Sequential substitutions in an antibody Fv directed at a Bacillaceae acyl carrier protein

The target was acyl carrier protein from Bacillaceae. The structures and binding effects described here were all computed rather than measured; plausible as they may be, they are predictions only.

Target sequence: MKIAFEIVAKHISEIAHVPIDNIKKESKFQDDLGIDSLKLVNLFIQLAEVTGVEFNRFLLAEDLKTVGGIYFAITKGEDNDNN

Starting antibody Fv, the first reference, with each chain numbered sequentially from its first residue: VH: QVQLVESGGGVVQPGRSLRLSCAASGFTFSNYVMHWVRQAPGKGLEWVALILSDGSKKYYSDSVKGRFTISRDNSKNTLYLQLKSLRPDDTAVYYCVGFGMLDFSFFIIHWGQGTLVTVSS VL: DIQMTQSPSSLSASIGDRVTITCRASRHIDKALNWYQHKPGRAPKLLIYEASKLEAGVPSRFSGSGSGTDFTFTISSLQPEDFATYYCQQLNSIPWAFGGGTKVDIK

1. Round 1 combined two light-chain substitutions in CDR-L1, Arg27 to Gln and Lys31 to Asn. The pair underperformed the reference in silico and was not carried forward. In the reference, light-chain Arg27 formed a salt bridge with target Glu54, and light-chain Lys31 lay against target Leu60. The variant could not be placed with confidence, so its new contacts are unknown. Glutamine is uncharged and cannot restore the salt bridge, which may explain part of the loss, although the two substitutions were not separated.

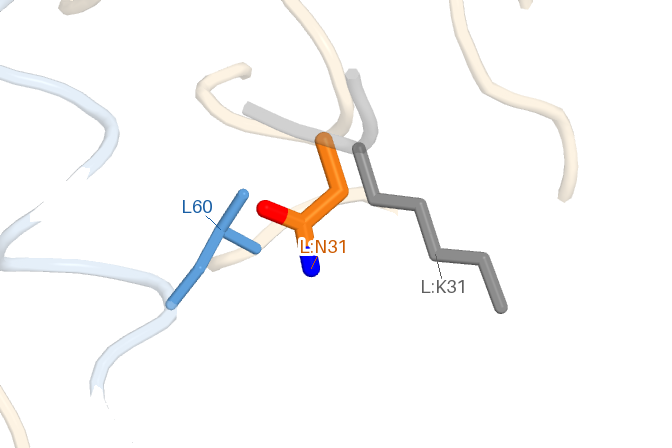
Close-up of light-chain Lys31 to Asn, with the old side chain in gray, the new one in orange and target Leu60 in blue. Each close-up shows one of several predicted models, with close polar atoms joined by dashes; the text goes by what most predictions agree on, which may be fewer bonds.

2. In round 2 the light chain received Glu50 to Tyr in CDR-L2 and Leu91 to Tyr in CDR-L3. Together they were expected to hurt binding, and the reference was kept. Light-chain Glu50 had rested against target Leu60, while light-chain Leu91 made only marginal contact with target Phe55, Asn56 and Leu59. No reliable placement emerged for either tyrosine. Tyrosine is bulkier than leucine and carries a polar hydroxyl, so it may have suited the space near Leu59 poorly, but the effect of Glu50 to Tyr cannot be told apart from this.

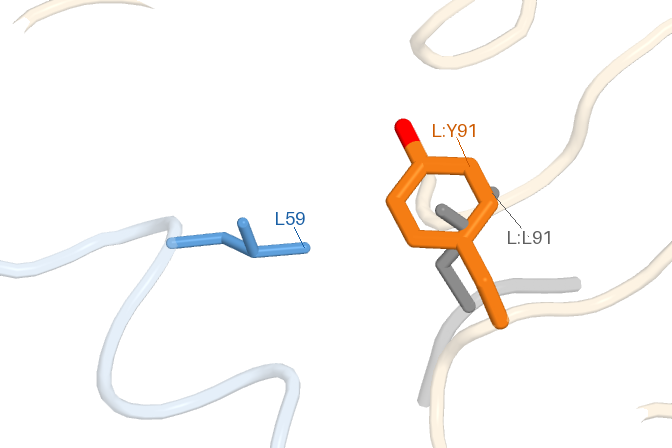
Close-up of light-chain Leu91 to Tyr, with target Leu59 shown.

3. Round 3 stayed in CDR-L3 with light-chain Leu91 to Ile and Asn92 to Thr. The modelled interface deteriorated, and neither substitution was retained. Light-chain Asn92 had been well engaged: its side chain hydrogen-bonded to target Glu54 and Asn56, and its backbone paired with the backbone of Phe55 and Asn56. Light-chain Leu91 touched the target only lightly. With no dependable pose for the variant, the contacts do not show which of the two changes was responsible.

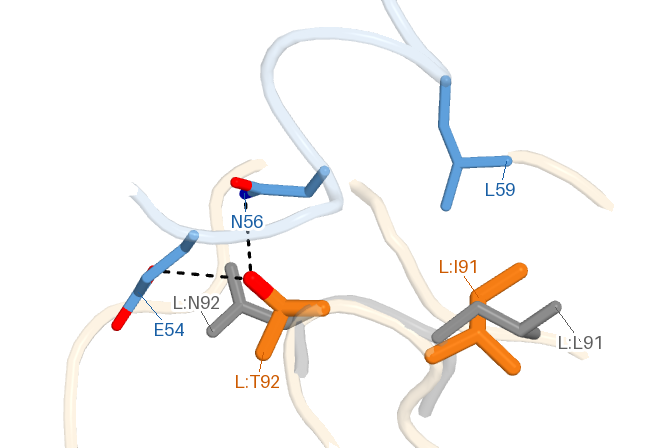
Close-up of light-chain Asn92 to Thr and Leu91 to Ile, with target Glu54, Asn56 and Leu59 shown.

4. Two heavy-chain substitutions made up round 4: Leu52 to Ser in CDR-H2 and Phe99 to Asn in CDR-H3. They underperformed the reference by a wide margin in silico and were dropped. Heavy-chain Leu52 had contacted target Asn42, Ile45 and Gln46, and heavy-chain Phe99 had contacted target Val41 and Phe55. The variant's pose was too uncertain to read. Both replacements put a smaller, polar side chain where a nonpolar one had met largely nonpolar neighbors, a likely reason for the large predicted loss.

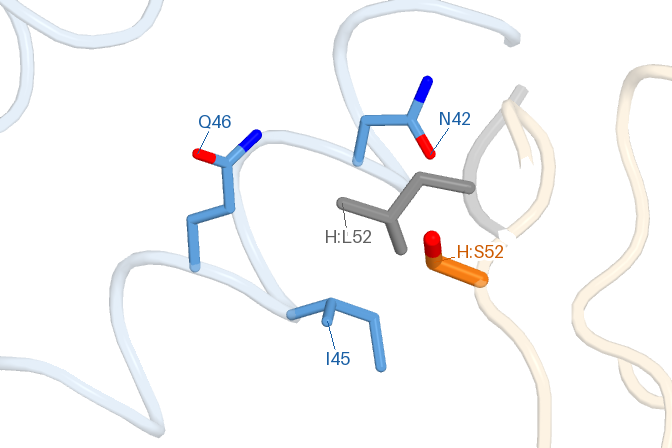
Close-up of heavy-chain Leu52 to Ser, with target Asn42, Ile45 and Gln46 shown.

5. For round 5, heavy-chain Val33 in CDR-H1 became Pro and heavy-chain Phe107 in CDR-H3 became Ile. The combination was predicted to bind less well than the reference, which therefore stood. Heavy-chain Val33 had lain against target Val41 and Ile45; heavy-chain Phe107 had covered target Val41, Leu59 and Leu64. The replacement contacts could not be modelled confidently. Isoleucine is smaller than phenylalanine and has no aromatic ring, so poorer coverage of that nonpolar patch is one possible cause, with the share due to proline unknown.

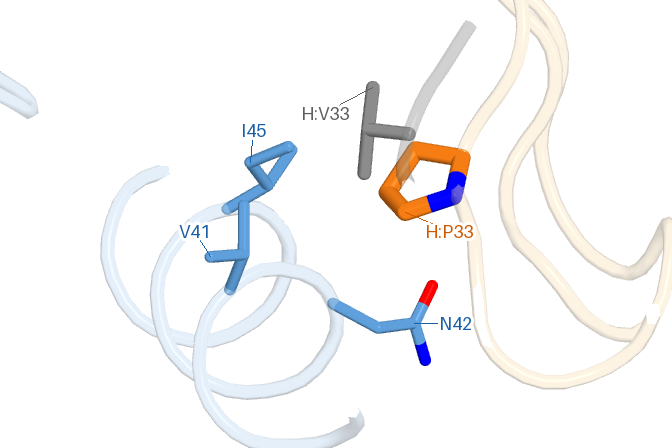
Close-up of heavy-chain Val33 to Pro, with target Val41, Asn42 and Ile45 shown.

6. Round 6 tested heavy-chain Ser56 to Gly and Tyr59 to Val, both in CDR-H2. In silico the variant was level with the reference, and the reference was left unchanged. Heavy-chain Tyr59 had contacted target Ile45 and Glu49 and hydrogen-bonded to Glu49; Val59 held no stable contact, and neither did Gly56, whose serine predecessor had only grazed target Gln46. Elsewhere, heavy-chain Lys57 gained contact with Glu49 and heavy-chain Phe107 with Phe55 and Phe58, while light-chain Lys31 lost Leu60 and light-chain Trp96 lost Phe55. These gains may have offset the losses.

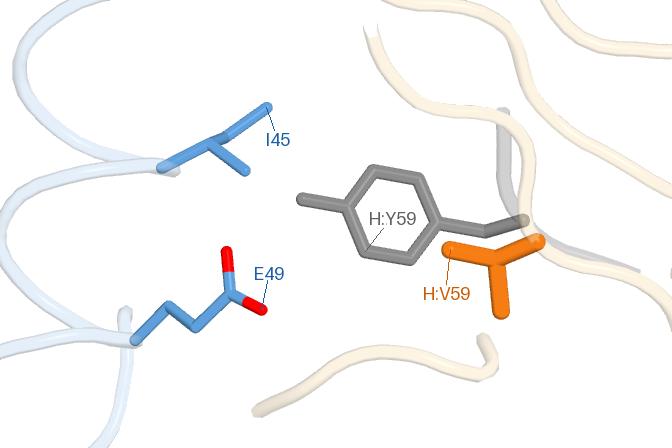
Close-up of heavy-chain Tyr59 to Val, with target Ile45 and Glu49 shown.

7. Round 7 paired heavy-chain Ser53 to Asn in CDR-H2 with light-chain Ile94 to Glu in CDR-L3. The pair was expected to hurt, and the reference remained in place. The backbone of heavy-chain Ser53 had hydrogen-bonded to target Asn42, and light-chain Ile94 had made nonpolar contact with target Ile45. The modelling gave no trustworthy position for the new residues. Placing a negative charge beside Ile45 is a plausible source of the loss, though the asparagine was never tested apart from it.

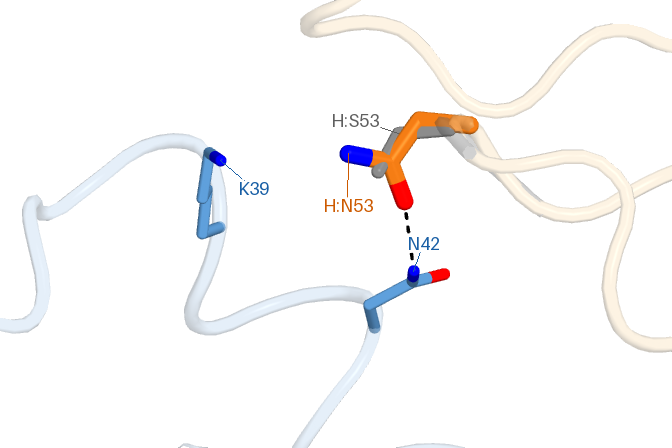
Close-up of heavy-chain Ser53 to Asn, with target Lys39 and Asn42 shown.

8. The substitutions in round 8 were heavy-chain Phe106 to Lys in CDR-H3 and light-chain Ile29 to Leu in CDR-L1. This variant outperformed the reference in silico, and both changes were carried forward. Heavy-chain residue 106 had no stable target contact before or after. At light-chain position 29, a slight contact with target Asn56 gave way to a backbone hydrogen bond to the same residue. Heavy-chain Tyr32 also gained contact with Leu38, Val33 with Asn42 and Phe104 with Leu64. The improvement fits this broader contact, but it cannot be assigned to either substitution.

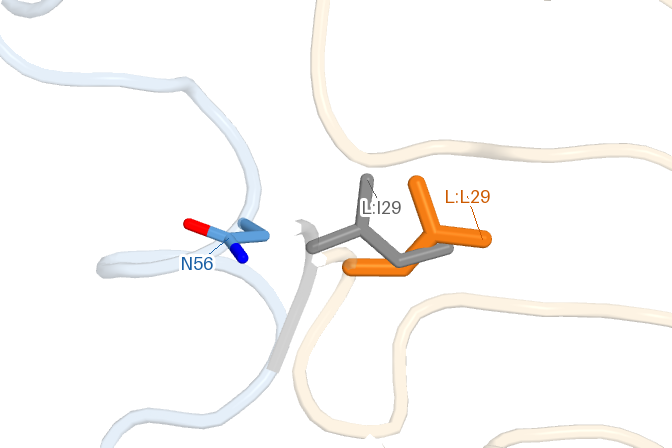
Close-up of light-chain Ile29 to Leu, with target Asn56 shown.

9. Round 9 changed light-chain Ala32 in CDR-L1 to Phe and light-chain Trp96 in CDR-L3 to Thr. The modelled interface deteriorated sharply, and the reference was retained. Light-chain Ala32 had sat against target Asn56, and light-chain Trp96 against target Ile45 and Phe55. The variant yielded no settled pose. Threonine is far smaller than tryptophan and lacks its aromatic surface, which probably cost nonpolar contact; the much larger Phe32 may have added crowding.

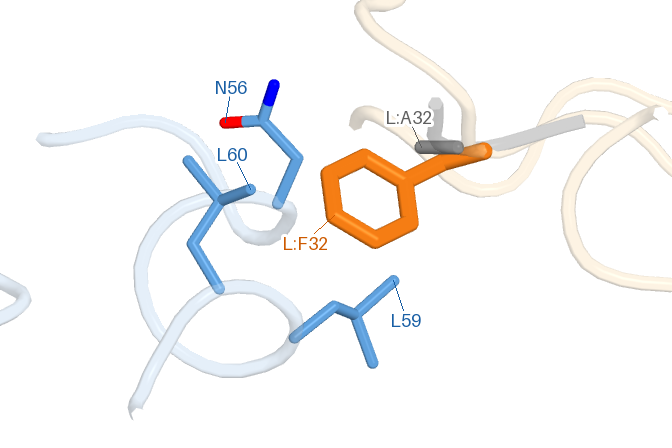
Close-up of light-chain Ala32 to Phe, with target Asn56, Leu59 and Leu60 shown.

10. Neighboring CDR-L3 residues were altered in round 10: light-chain Asn92 to Ser and Ser93 to Val. The two together were expected to help, and the resulting design became the reference. Ser92 kept a side-chain hydrogen bond to target Asn56 and backbone pairing with Phe55, but gave up the contacts of Asn92 with Glu54 and its backbone pairing with Asn56. Val93 in turn lay against Glu54, where Ser93 had only brushed Phe55. The larger Val93 may have compensated for the smaller Ser92, although the round did not separate them.

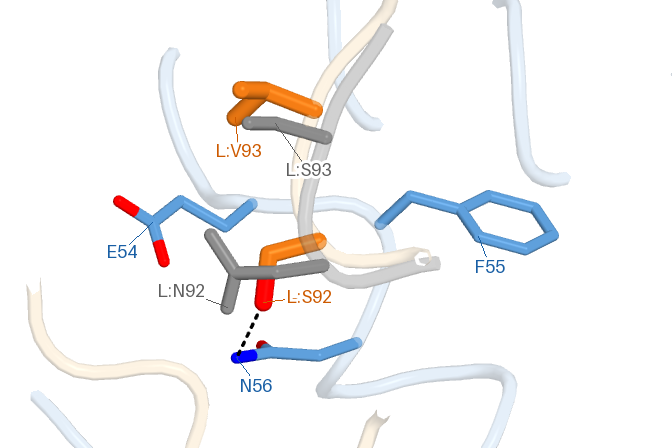
Close-up of light-chain Asn92 to Ser and Ser93 to Val, with target Glu54, Phe55 and Asn56 shown.

11. Round 11 introduced heavy-chain Thr28 to Phe in CDR-H1, heavy-chain Phe104 to Ser in CDR-H3 and light-chain Ser92 to Tyr in CDR-L3. The trio fell far below the reference in silico and was rejected. Heavy-chain Phe104 had contacted target Gln30, Asp36, Ser37, Leu40 and Lys65; Ser104 retained only Lys65. Phe28 gained Leu38, and Tyr92 gained contact with Glu54. However, backbone hydrogen bonds from heavy-chain Met101 and Asp103 to Ser37 disappeared, as did the light-chain Arg27 salt bridge with Glu54. The small, polar serine at 104 probably contributed, but it was not isolated.

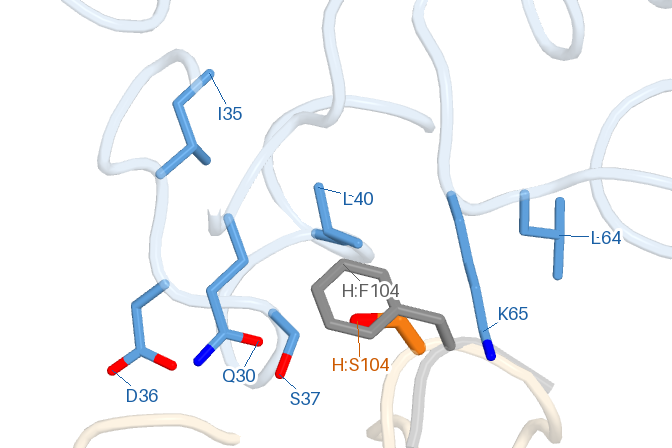
Close-up of heavy-chain Phe104 to Ser, with target Gln30, Ile35, Asp36, Ser37, Leu40, Leu64 and Lys65 shown.

12. In round 12, heavy-chain Asp54 in CDR-H2 was replaced by Leu, light-chain Lys31 in CDR-L1 by Arg and light-chain Leu91 in CDR-L3 by Ile. Predicted binding was much poorer, and the reference did not change. The contacts scarcely account for this. Light-chain Arg31 still met target Leu60, and Ile91 still met Leu59. Only the slight contact between heavy-chain Asp54 and target Asn42 was lost, so the size of the drop remains unexplained.

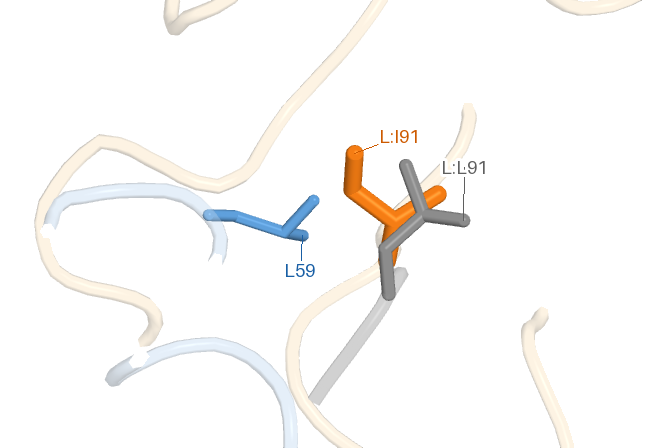
Close-up of light-chain Leu91 to Ile, with target Leu59 shown.

13. Adjacent CDR-H3 residues were exchanged in round 13: heavy-chain Gly100 to Tyr and Met101 to Trp. The result underperformed the reference in silico and was set aside. Trp101 kept the backbone hydrogen bond to target Ser37 and reached more of the surface than Met101, adding Ser37, Val41, Phe58 and Leu59 to Leu40, Phe44 and Leu64. Tyr100 acquired Leu38. In exchange, heavy-chain Tyr32 lost Leu38, Phe99 lost Phe55 and Phe107 lost Phe44. The added bulk may have displaced neighboring side chains, so wider contact at one position did not improve the whole.

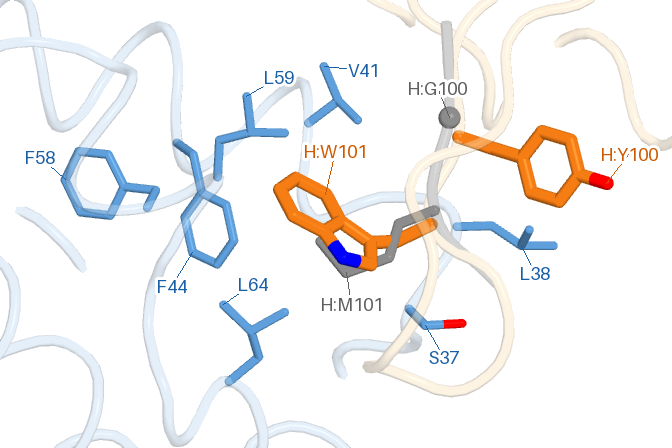
Close-up of heavy-chain Met101 to Trp and Gly100 to Tyr, with target Ser37, Leu38, Val41, Phe44, Phe58, Leu59 and Leu64 shown.

14. Round 14 joined heavy-chain Phe104 to Pro in CDR-H3 with light-chain Leu91 to Ser and Ser92 to Thr in CDR-L3. A large predicted loss followed, and the reference was preserved. Pro104 kept target Ser37 and Lys65 but lost the contacts of Phe104 with Gln30, Asp36 and Leu40. Light-chain Ser91 made only faint contact with Leu59, and Thr92 gave up the side-chain hydrogen bond to Asn56 while gaining backbone pairing with it. Loss of the aromatic ring at 104 and of nonpolar bulk at 91 are both reasonable explanations, not separable here.

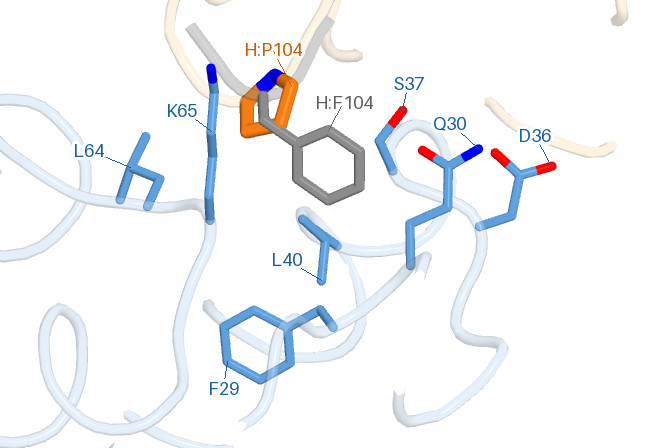
Close-up of heavy-chain Phe104 to Pro, with target Phe29, Gln30, Asp36, Ser37, Leu40, Leu64 and Lys65 shown.

15. Three heavy-chain substitutions formed round 15: Asn31 to Lys and Tyr32 to Leu in CDR-H1, and Ser53 to His in CDR-H2. The modelled interface improved, and all three entered the reference. Lys31 kept the contacts with target Leu38 and Lys39 and added a salt bridge with Asp36 and a backbone hydrogen bond to Asn42. Leu32 still met Leu38. His53 retained the backbone hydrogen bond to Asn42 and added one from its side chain. The new charge pairing with Asp36 is an attractive explanation, but the benefit belongs to the group.

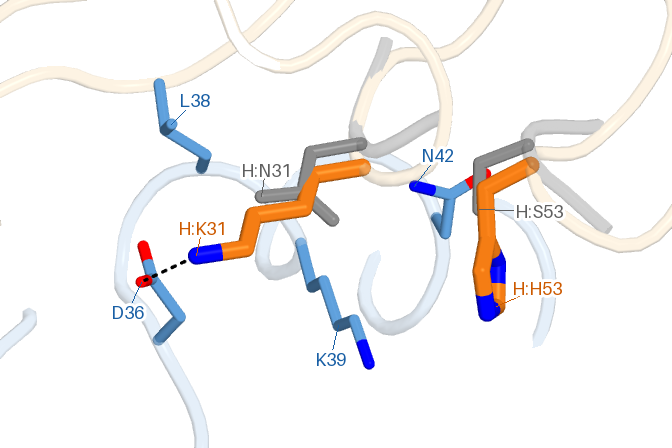
Close-up of heavy-chain Asn31 to Lys and Ser53 to His, with target Asp36, Leu38, Lys39 and Asn42 shown.

16. Round 16 consisted of one substitution, heavy-chain Met101 to Phe in CDR-H3. It outperformed the reference in silico and was adopted. Phe101 preserved the backbone hydrogen bonds to target Ser37 and Leu38 and the contacts with Leu40, Phe44 and Leu64, while adding Val41 and Leu59. Heavy-chain Phe104 also gained contact with Asp36 and a backbone hydrogen bond to Ser37. As nothing else was changed, the predicted gain can be credited to this substitution, probably because an aromatic ring suits this nonpolar surface.

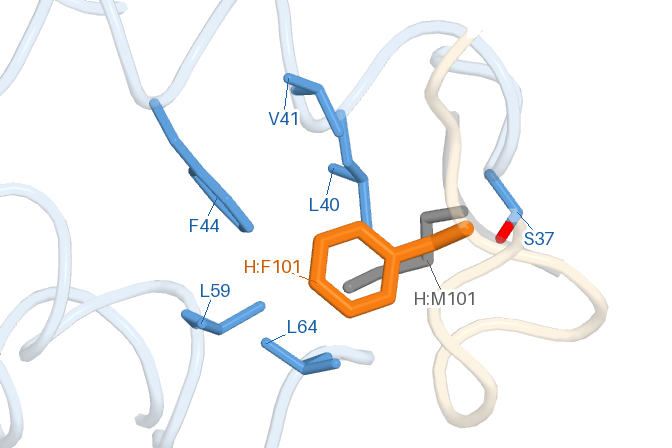
Close-up of heavy-chain Met101 to Phe, with target Ser37, Leu40, Val41, Phe44, Leu59 and Leu64 shown.

17. Round 17 brought together heavy-chain Leu32 to Ile in CDR-H1, heavy-chain Tyr59 to Val in CDR-H2 and light-chain Arg27 to Leu in CDR-L1. The set was expected to hurt and was discarded. Heavy-chain Ile32 still contacted target Leu38, but Val59 lost Ile45 and Glu49, and light-chain Leu27 could not form the salt bridge with Glu54. Heavy-chain Leu50 also lost Ile45. The missing positive charge at light-chain position 27 is a likely contributor, without being proven the sole cause.

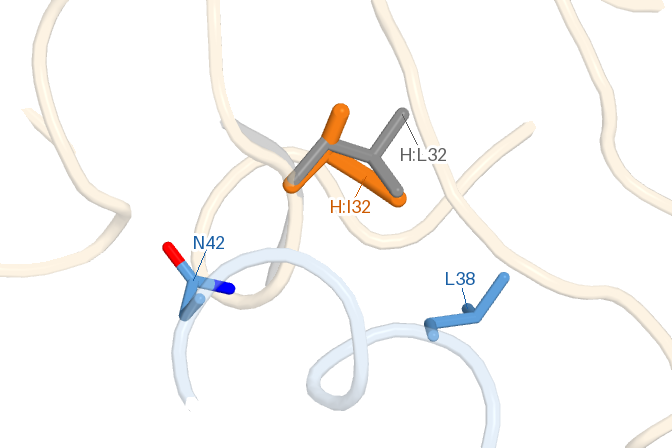
Close-up of heavy-chain Leu32 to Ile, with target Leu38 and Asn42 shown.

18. Round 18 tested heavy-chain Tyr59 to Asp in CDR-H2 alongside light-chain Lys31 to Arg in CDR-L1. In silico the variant was much worse than the reference, which was kept. Asp59 had no stable contact, whereas Tyr59 had met target Ile45 and Glu49; light-chain Arg31 still reached Leu60. Heavy-chain Lys31 lost its backbone hydrogen bond to Asn42, and nearby Leu32 and Val33 lost Leu38 and Asn42 respectively. An added negative charge in the neighborhood of Glu49 would be unfavorable, which may explain part of the drop.

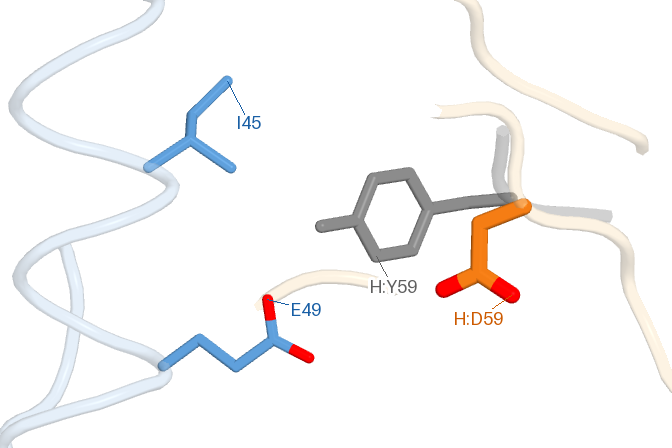
Close-up of heavy-chain Tyr59 to Asp, with target Ile45 and Glu49 shown.

The best design overall was the one adopted in round 16. It was predicted to be far better than the starting antibody, with a confidently modelled interface. It carried heavy-chain Lys31, Leu32, His53, Phe101 and Lys106, and light-chain Leu29, Ser92 and Val93.

Best design, heavy and light chains: VH: QVQLVESGGGVVQPGRSLRLSCAASGFTFSKLVMHWVRQAPGKGLEWVALILHDGSKKYYSDSVKGRFTISRDNSKNTLYLQLKSLRPDDTAVYYCVGFGFLDFSKFIIHWGQGTLVTVSS VL: DIQMTQSPSSLSASIGDRVTITCRASRHLDKALNWYQHKPGRAPKLLIYEASKLEAGVPSRFSGSGSGTDFTFTISSLQPEDFATYYCQQLSVIPWAFGGGTKVDIK

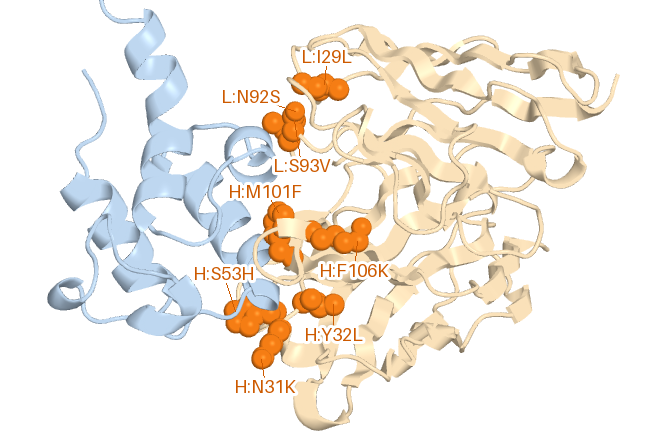
The whole final complex, with the target in pale blue, the binder in pale orange and the side chains that differ from the start as orange spheres.

Taken together, the predictions favored a binder that covered the target's nonpolar surface, including Val41, Phe44, Ile45, Phe55, Leu59 and Leu64, and placed positive charges opposite its acidic residues. In CDR-H3, heavy-chain position 101 favored phenylalanine, the only preference isolated by a single substitution. Tryptophan there, tested with Tyr100, made wider contact yet fared worse. Position 104 also appeared to need a large aromatic residue, since serine and proline both accompanied large losses, albeit in combinations. Phe99 and Phe107 are best kept aromatic on the same reasoning, with less evidence.

In CDR-H1 and CDR-H2, the predictions favored lysine at heavy-chain position 31, facing Asp36, with leucine at 32 and histidine at 53, though these were tested only together. Leu52 should probably stay nonpolar. Tyr59 was less clear-cut: valine was neutral in one combination and part of a loss in another, while aspartate accompanied a large loss near Glu49.

On the light chain, Arg27 merits keeping for its salt bridge with Glu54; both uncharged replacements belonged to losing sets. Trp96 and Ile94 should remain nonpolar against Ile45, and Ala32 should probably remain small. Leu91 is the safest choice at its position, as tyrosine, isoleucine and serine all appeared in losing combinations. Serine at 92 was favorable beside Val93, whereas threonine and tyrosine at 92 came only with losses. Light-chain Lys31 is also best left alone, although the contacts do not explain why arginine fared poorly.

The main things to avoid are small polar residues on the nonpolar surface, negative charge near Ile45 and Glu49, and added bulk that costs neighboring contacts.